Researcher: The target is an actinomycete diadenosine tetraphosphate (Ap4A) hydrolase of the HIT family, and the binder is a 64-residue minibinder.

Target: MRLKPIAPPSPSEPPRRGEEPGDCASCRTGDDDYLWTNDRWRVKTPPKPSGLPVVVILETRAHLDLGDLSTMHAAELGVLTVRLERAIRSLDSVARVHVNRWGDGSAHLQLWFLARPKGHLQLRGPFMTMWDDILPATEESQWRSDLEYIRAWLDDTT

Starting binder: GDKTYDLIVQELLDIAKVEKELAKNGEDDPEKREKALVRFIEYFFEDTDPESIEAFIDYLKRQV

Folding the sequences together gives this model.
Amino acid sequence: MRLKPIAPPSPSEPPRRGEEPGDCASCRTGDDDYLWTNDRWRVKTPPKPSGLPVVVILETRAHLDLGDLSTMHAAELGVLTVRLERAIRSLDSVARVHVNRWGDGSAHLQLWFLARPKGHLQLRGPFMTMWDDILPATEESQWRSDLEYIRAWLDDTT
Amino acid sequence: GDKTYDLIVQELLDIAKVEKELAKNGEDDPEKREKALVRFIEYFFEDTDPESIEAFIDYLKRQV
Repeated sequence: MRLKPIAPPSPSEPPRRGEEPGDCASCRTGDDDYLWTNDRWRVKTPPKPSGLPVVVILETRAHLDLGDLSTMHAAELGVLTVRLERAIRSLDSVARVHVNRWGDGSAHLQLWFLARPKGHLQLRGPFMTMWDDILPATEESQWRSDLEYIRAWLDDTT
Repeated sequence: GDKTYDLIVQELLDIAKVEKELAKNGEDDPEKREKALVRFIEYFFEDTDPESIEAFIDYLKRQV
């Protein structure tokens, strides 16, 4: 097999999921499906445990992209990003937290927090999301306990 | 280049090695891992018809 060559530029950009609020999964999802919420932000997780210890997603409550944030929203994003990173990194099983936004998947802001497990140096770099699908799933009771720990961190300081 | 090819192939070999260890321990869900391996191959390689992917996966599994 040969590596894929770089294709010529597309003549147009395809729409992302949720370019309109009516087509946005985040806008249609009620707060009961979120780990933590406040007036301007929501935090969720995938519905099942996966190969990484935890995966957490920070969203705006309103249908906003990163570039739409007011100065106040942007400051809150910074604070919540630091809080989430600290909470996740403080888990016994976690060495580092990868914080990712690519902007190509959804028009509604989603900031992804991916926990790299301690000692798993092979997972460093851009392929950690693929390893999340490959590794045996985290034990469900530990996963739920770790998520409750993260939620409690957010409640304590909001 | 050749360095990029070797790095990507090494990642694929590492995935195949994990699958072998999980199968040895009776770990279940080989279909999930094969889907992930197929997505990895399709992301980086051209000419990814089903027969070519299957042959490449068989090659990778023989190496580990």

Where is the site?

Modeller: It spans the target's N-terminal stretch, M1 to P5, and a helix-and-loop patch including Q122, F127, M130, W131, D133, I134 and P136. All structures here are predicted, and the binding outcomes are computed from their interfaces rather than measured. Each step mutates the binder and is compared with the reference, the best design so far.

Researcher: Step 1 is F40R with F45V. F40, in helix 2, touches target F127 and M130; F45, in the following loop, covers target M1, R2 and L3.

Modeller: The pair is predicted to destabilize the complex and is dropped. No reliable pose emerges, plausibly because one aromatic gives way to a charge and the other to a smaller side chain.

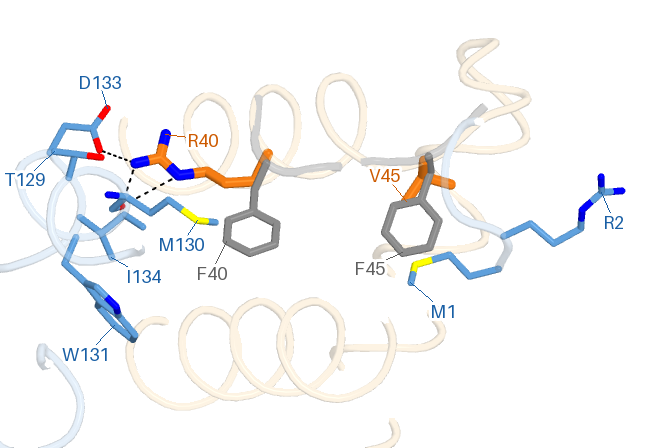
F40R and F45V near target M1, R2, M130 and I134, with old side chains gray, new ones orange and target residues blue. The close-ups each come from a single predicted structure, whose polar contacts are dashed; the discussion ignores those that don't recur across predictions.

Researcher: What about I15M with D58K? I15, in helix 1, meets target W131 and I134, while D58, in helix 3, has no lasting contact.

Modeller: This outperforms in silico and becomes the reference. M15 keeps both partners and adds target M130, while K58 stays off the interface. Flexible methionine may fit this hydrophobic patch better, though the charge reversal could also contribute.

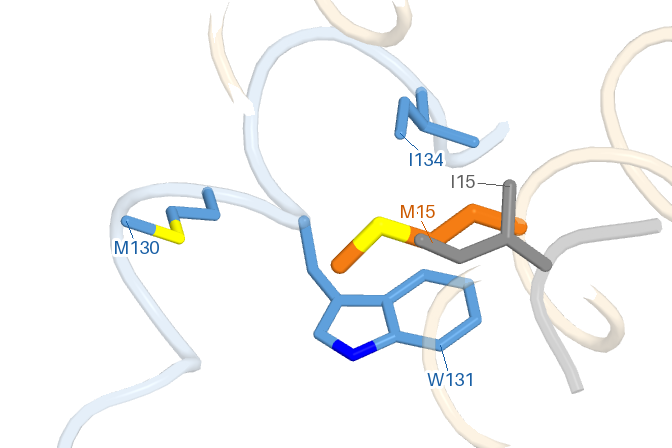
I15M with target M130, W131 and I134.

Researcher: Step 3 combines Y5W, E11R and F45M. In helix 1, Y5 touches target L3 and hydrogen-bonds to the M1 backbone; E11 hydrogen-bonds to target Q122 and W131 and lies against F127. F45 still covers the target's N-terminus.

Modeller: Affinity is expected to fall sharply, so none is kept. The binder cannot be placed confidently. Arginine cannot accept hydrogen bonds as glutamate does, but any of these mutations could be responsible.

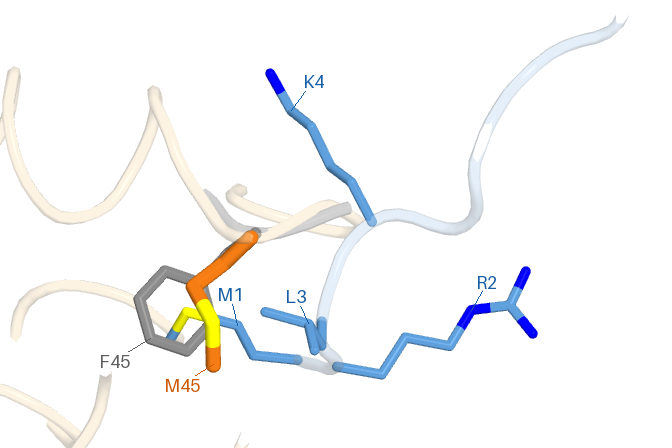
F45M beside target M1 to K4.

Researcher: And E11F with F45Q, replacing that hydrogen-bonding glutamate and the loop's aromatic ring?

Modeller: They are predicted to destabilize the complex severely and are discarded. Again the pose is uncertain. Position 11 loses its polar group and position 45 gains one, so both may be mismatched.

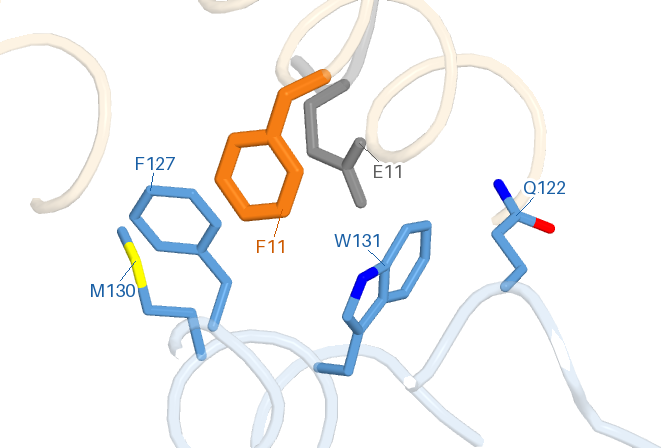
E11F among target Q122, F127, M130 and W131.

Researcher: Step 5 pairs E11F with L22M. L22, in helix 1, rests on target P136.

Modeller: It underperforms in silico, leaving the reference unchanged. M22 still meets target P136. F11 touches target F127, M130 and W131 without the hydrogen bonds, and binder F40 and F44 lose target F127. The new ring may compete with them. A pose survives here, hinting that F45Q added to the previous loss.

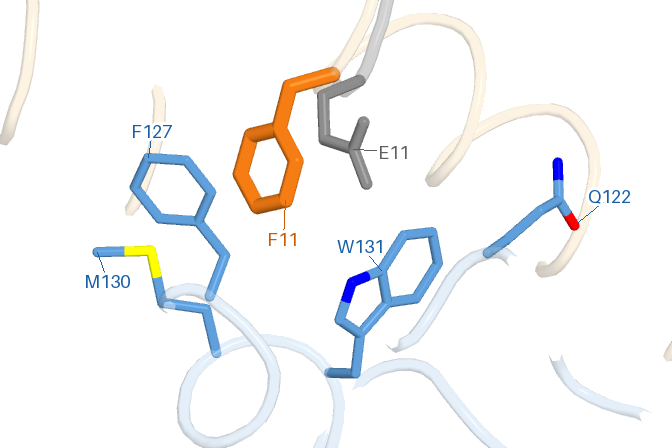
E11F with target Q122, F127, M130 and W131.

Researcher: How about L37D with F45E? L37, in helix 2, grazes target I134, and F45 lies over target M1 to L3.

Modeller: A large reduction in affinity is expected, and both are rejected. There is no trustworthy pose. Placing carboxylates in hydrophobic surroundings probably costs too much in lost hydration.

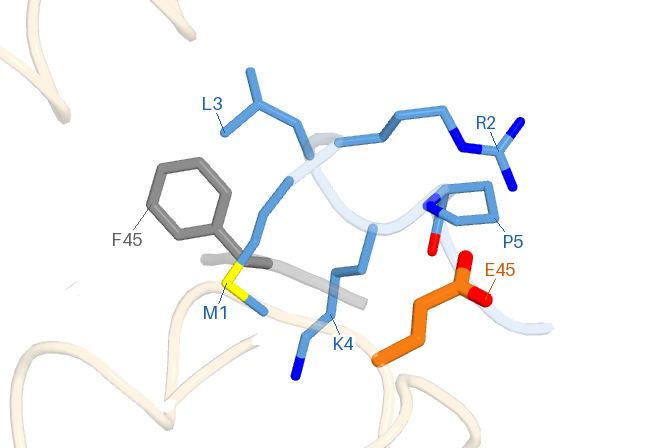
F45E, laid onto the reference pose, beside target M1 to P5.

Researcher: Step 7 is D14S, E42Q and F44Y. D14, in helix 1, hydrogen-bonds to target Q122 and touches W131. In helix 2, E42 and F44 make backbone hydrogen bonds with target K4, and F44 also meets target F127 and M130.

Modeller: Predicted affinity is about the same, so the reference stands. Each replacement keeps those contacts. Serine can still hydrogen-bond, tyrosine retains the ring, and backbone bonds depend little on the side chain.

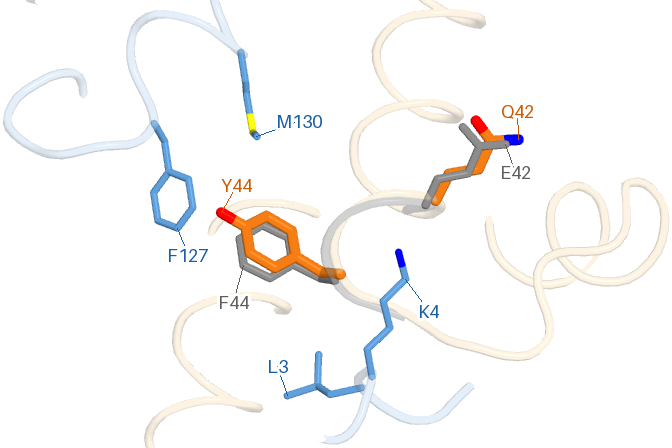
F44Y and E42Q near target L3, K4, F127 and M130.

Researcher: What of P30A with F45M? P30, in helix 2, is off the interface, unlike F45 on the target's N-terminus.

Modeller: They tie with the reference in silico and are not adopted. M45 holds target M1 and L3 but loses R2. A long hydrophobic side chain seems adequate, which points toward Y5W or E11R in step 3.

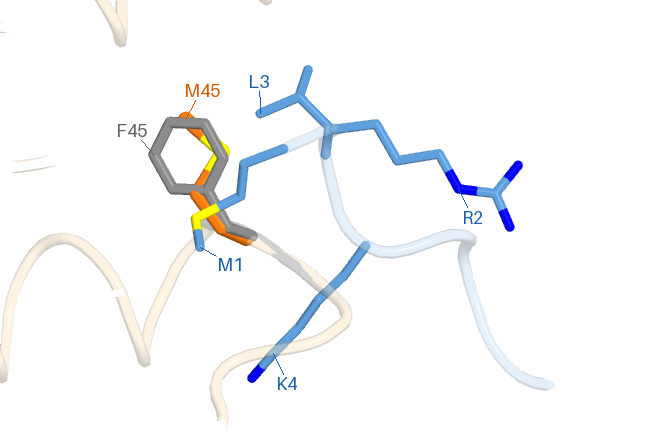
F45M against target M1 to K4.

Researcher: Step 9 joins P30A to I53V, in helix 3. Neither original residue steadily touches the target.

Modeller: Together they are predicted to stabilize the complex, and both carry forward. The new residues make no steady contact either, so the contacts do not explain the gain. A subtle change in the binder's fold is possible.

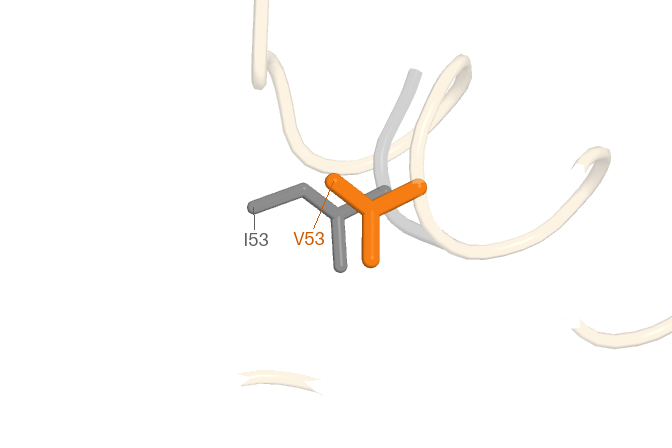
I53V, with no target residue close enough to be drawn.

Researcher: Then come R33K, A36R and E42L, all in helix 2. R33 touches target I134, A36 touches target D133 and I134, and E42 has its backbone bond to target K4.

Modeller: The set is expected to reduce affinity and is left behind. K33 adds hydrogen bonds to the backbone of target D133 and L135, and L42 keeps its bond. However, R36 loses target I134 and forms no salt bridge with D133, while binder F40 moves off target F127. The extra bulk may shift the helix.

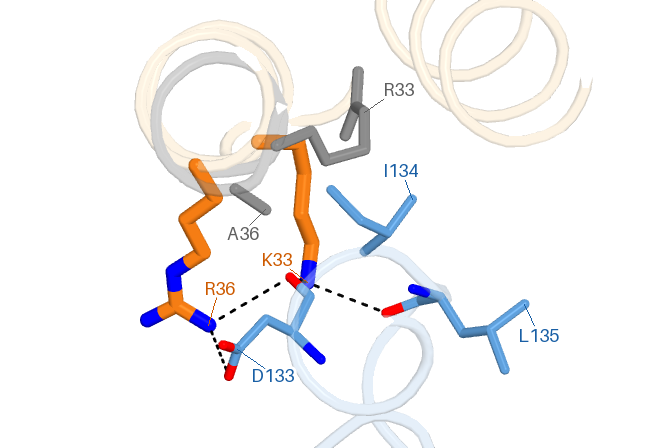
R33K and A36R near target D133, I134 and L135.

Researcher: Step 11 is K3P in helix 1 and E27D in the loop after it. Neither position currently has a persistent target contact.

Modeller: The variant underperforms in silico and is set aside. D27 only brushes target P136. Binder I8 loses target L3 while binder L7 gains target F127, so the proline may have nudged helix 1.

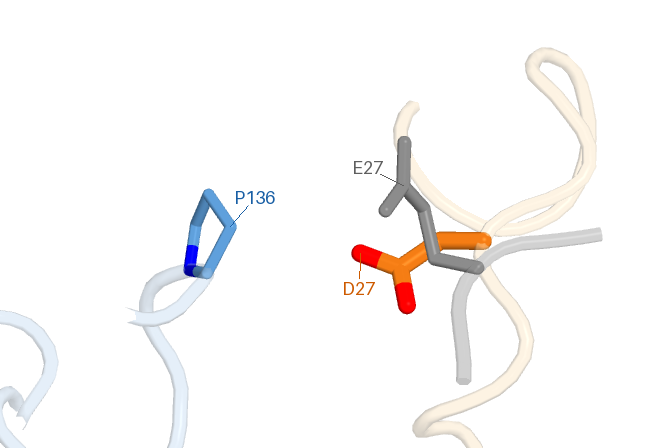
E27D beside target P136.

Researcher: What happens with T4L and L37F? T4, in helix 1, skims target L3, and L37 skims target I134.

Modeller: The prediction is a less stable complex, so the reference holds. Both larger residues now pack against those partners, but binder V18 loses target I134. F37 may crowd that spot.

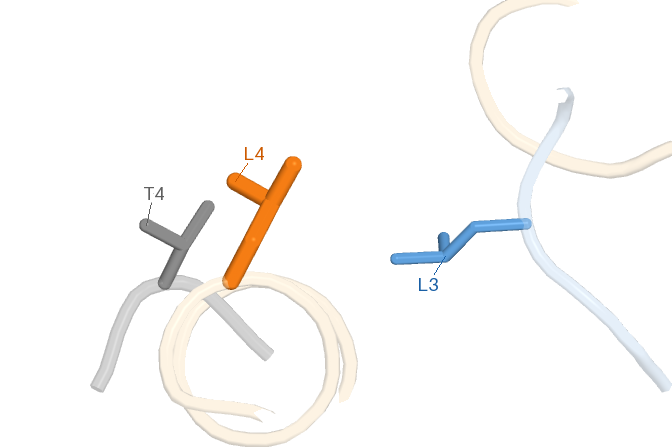
T4L beside target L3.

Researcher: Step 13 brings I8T and V18A, both in helix 1. I8 sits on target L3, and V18 on target W131 and I134.

Modeller: It underperforms by a wide margin in silico and is not retained. No dependable pose remains. Both mutations remove hydrophobic surface, probably loosening the helix on both parts of the site.

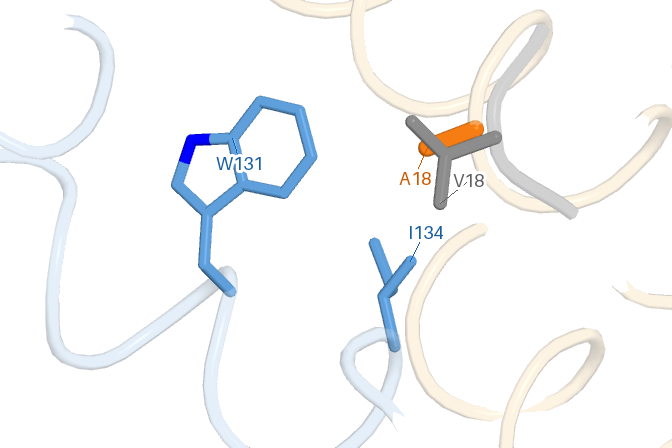
V18A near target W131 and I134.

Researcher: And T4L with E19V? T4 has only slight contact with target L3, as does E19, also in helix 1, with target I134.

Modeller: This is expected to enhance affinity and becomes the reference. L4 packs against target L3, V19 still only grazes target I134, and binder R33 gains a hydrogen bond to the I134 backbone. Nonpolar residues plausibly suit both neighbours. The contrast with step 12 casts suspicion on L37F without showing that T4L helps alone.

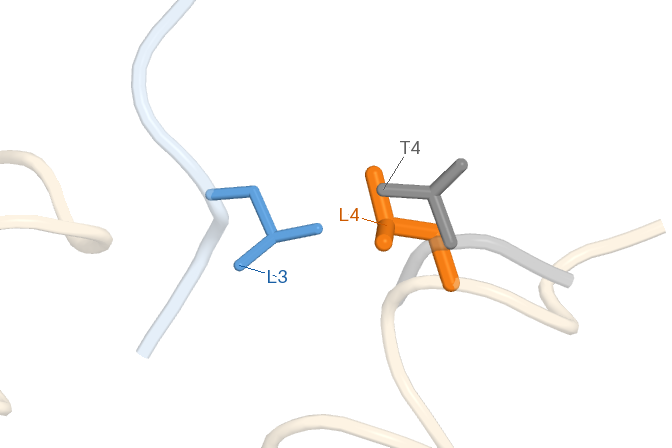
T4L with target L3.

Researcher: Step 15 is E11T with A36V. E11 hydrogen-bonds to target Q122 and W131 and touches F127; A36 meets target I134.

Modeller: These mutations are predicted to destabilize the complex and are dropped. V36 adds contact with target D133, but T11 keeps only target F127. Threonine is probably too short for the hydrogen bonds, echoing their loss with E11F.

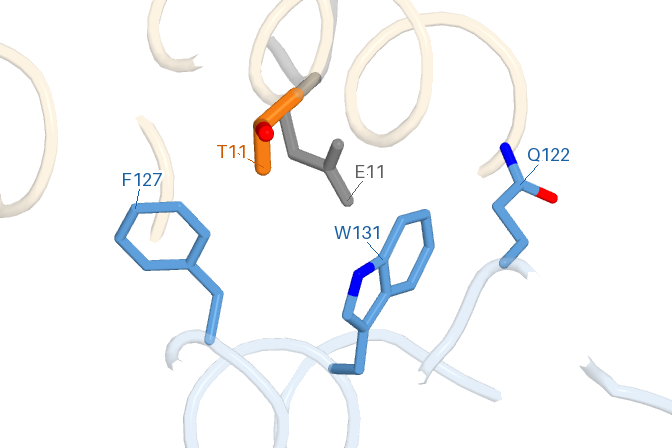
E11T near target Q122, F127 and W131.

Researcher: How do A36E, S52T and E54K fare? A36 touches target I134. In helix 3, S52 brushes target M1 and E54 has no steady partner.

Modeller: Expected affinity is essentially unchanged, and so is the reference. T52 packs against target M1, K54 stays clear, and E36 lies near the like charge of target D133. Better packing and repulsion may cancel.

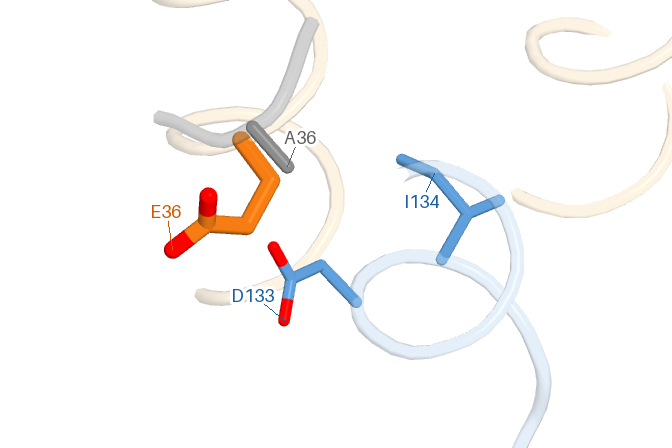
A36E beside target D133 and I134.

Researcher: Step 17 combines Q10N, K35E and S52T. Q10, in helix 1, and K35, in helix 2, lack stable contacts; S52 grazes target M1.

Modeller: The combination outperforms in silico and takes over as the reference. N10 and E35 remain off the interface, and T52 again meets target M1. Its extra methyl group may help, although the mutations cannot be separated. The gain comes despite binder K32 nearing the like charge of target K48.

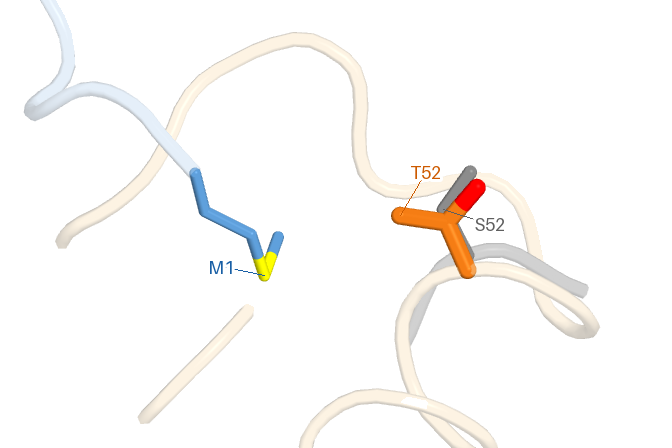
S52T beside target M1.

Researcher: What about I41P, E42D and F45I? I41, in helix 2, touches target M1, E42 bonds through its backbone to target K4, and F45 spans target M1 to L3.

Modeller: A major destabilization is predicted, and none is kept. D42 retains its bond, but P41 loses contact, I45 reaches only target M1, and binder Y43 loses its backbone bond to target K4. Proline likely distorts the helix end, and isoleucine covers less than phenylalanine.

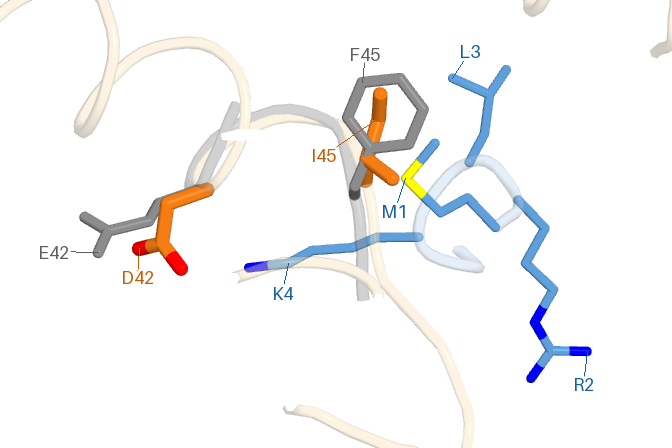
F45I and E42D near target M1 to K4.

Researcher: Which design is best overall?

Modeller: The one from step 17, carrying T4L, Q10N, I15M, E19V, P30A, K35E, S52T, I53V and D58K. It far outperforms the start in silico, with a confidently predicted interface.

Final binder: GDKLYDLIVNELLDMAKVVKELAKNGEDDAEKREEALVRFIEYFFEDTDPETVEAFIKYLKRQV

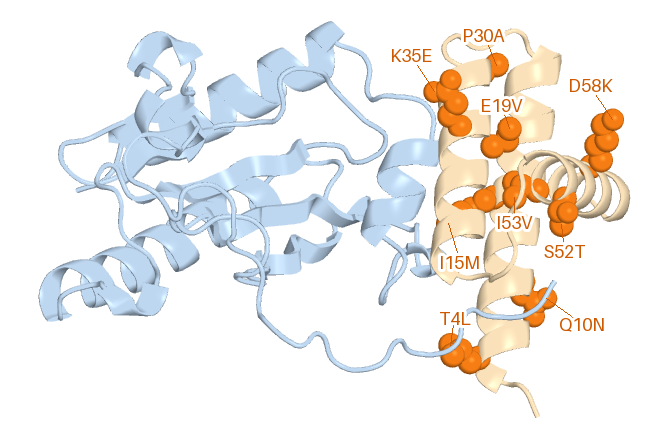
The final complex, target pale blue and binder pale orange, with side chains that differ from the start as orange spheres.

Researcher: So what does this target want from a binder?

Modeller: The predictions favor hydrophobic cover on both parts of the site. Around target M1 and L3, that means binder L4, Y5, I8, I41, T52 and F56, with phenylalanine or perhaps methionine at 45. Backbone hydrogen bonds from binder 42 to 44 and 46 hold target K4 and R2. On the patch of target F127, M130, W131 and I134, they favor binder M15, V18, V19 and L37, with aromatics at 40 and 44.

The favored polar partners are binder E11 for target Q122 and W131, aspartate or serine at 14 for target Q122, and binder R39 for target D133. Although these mutations came in combinations, the predictions argue against replacing E11, shrinking I8 and V18, adding bulk or charge at 37, charge at 40, proline at 41, and polar or beta-branched residues at 45.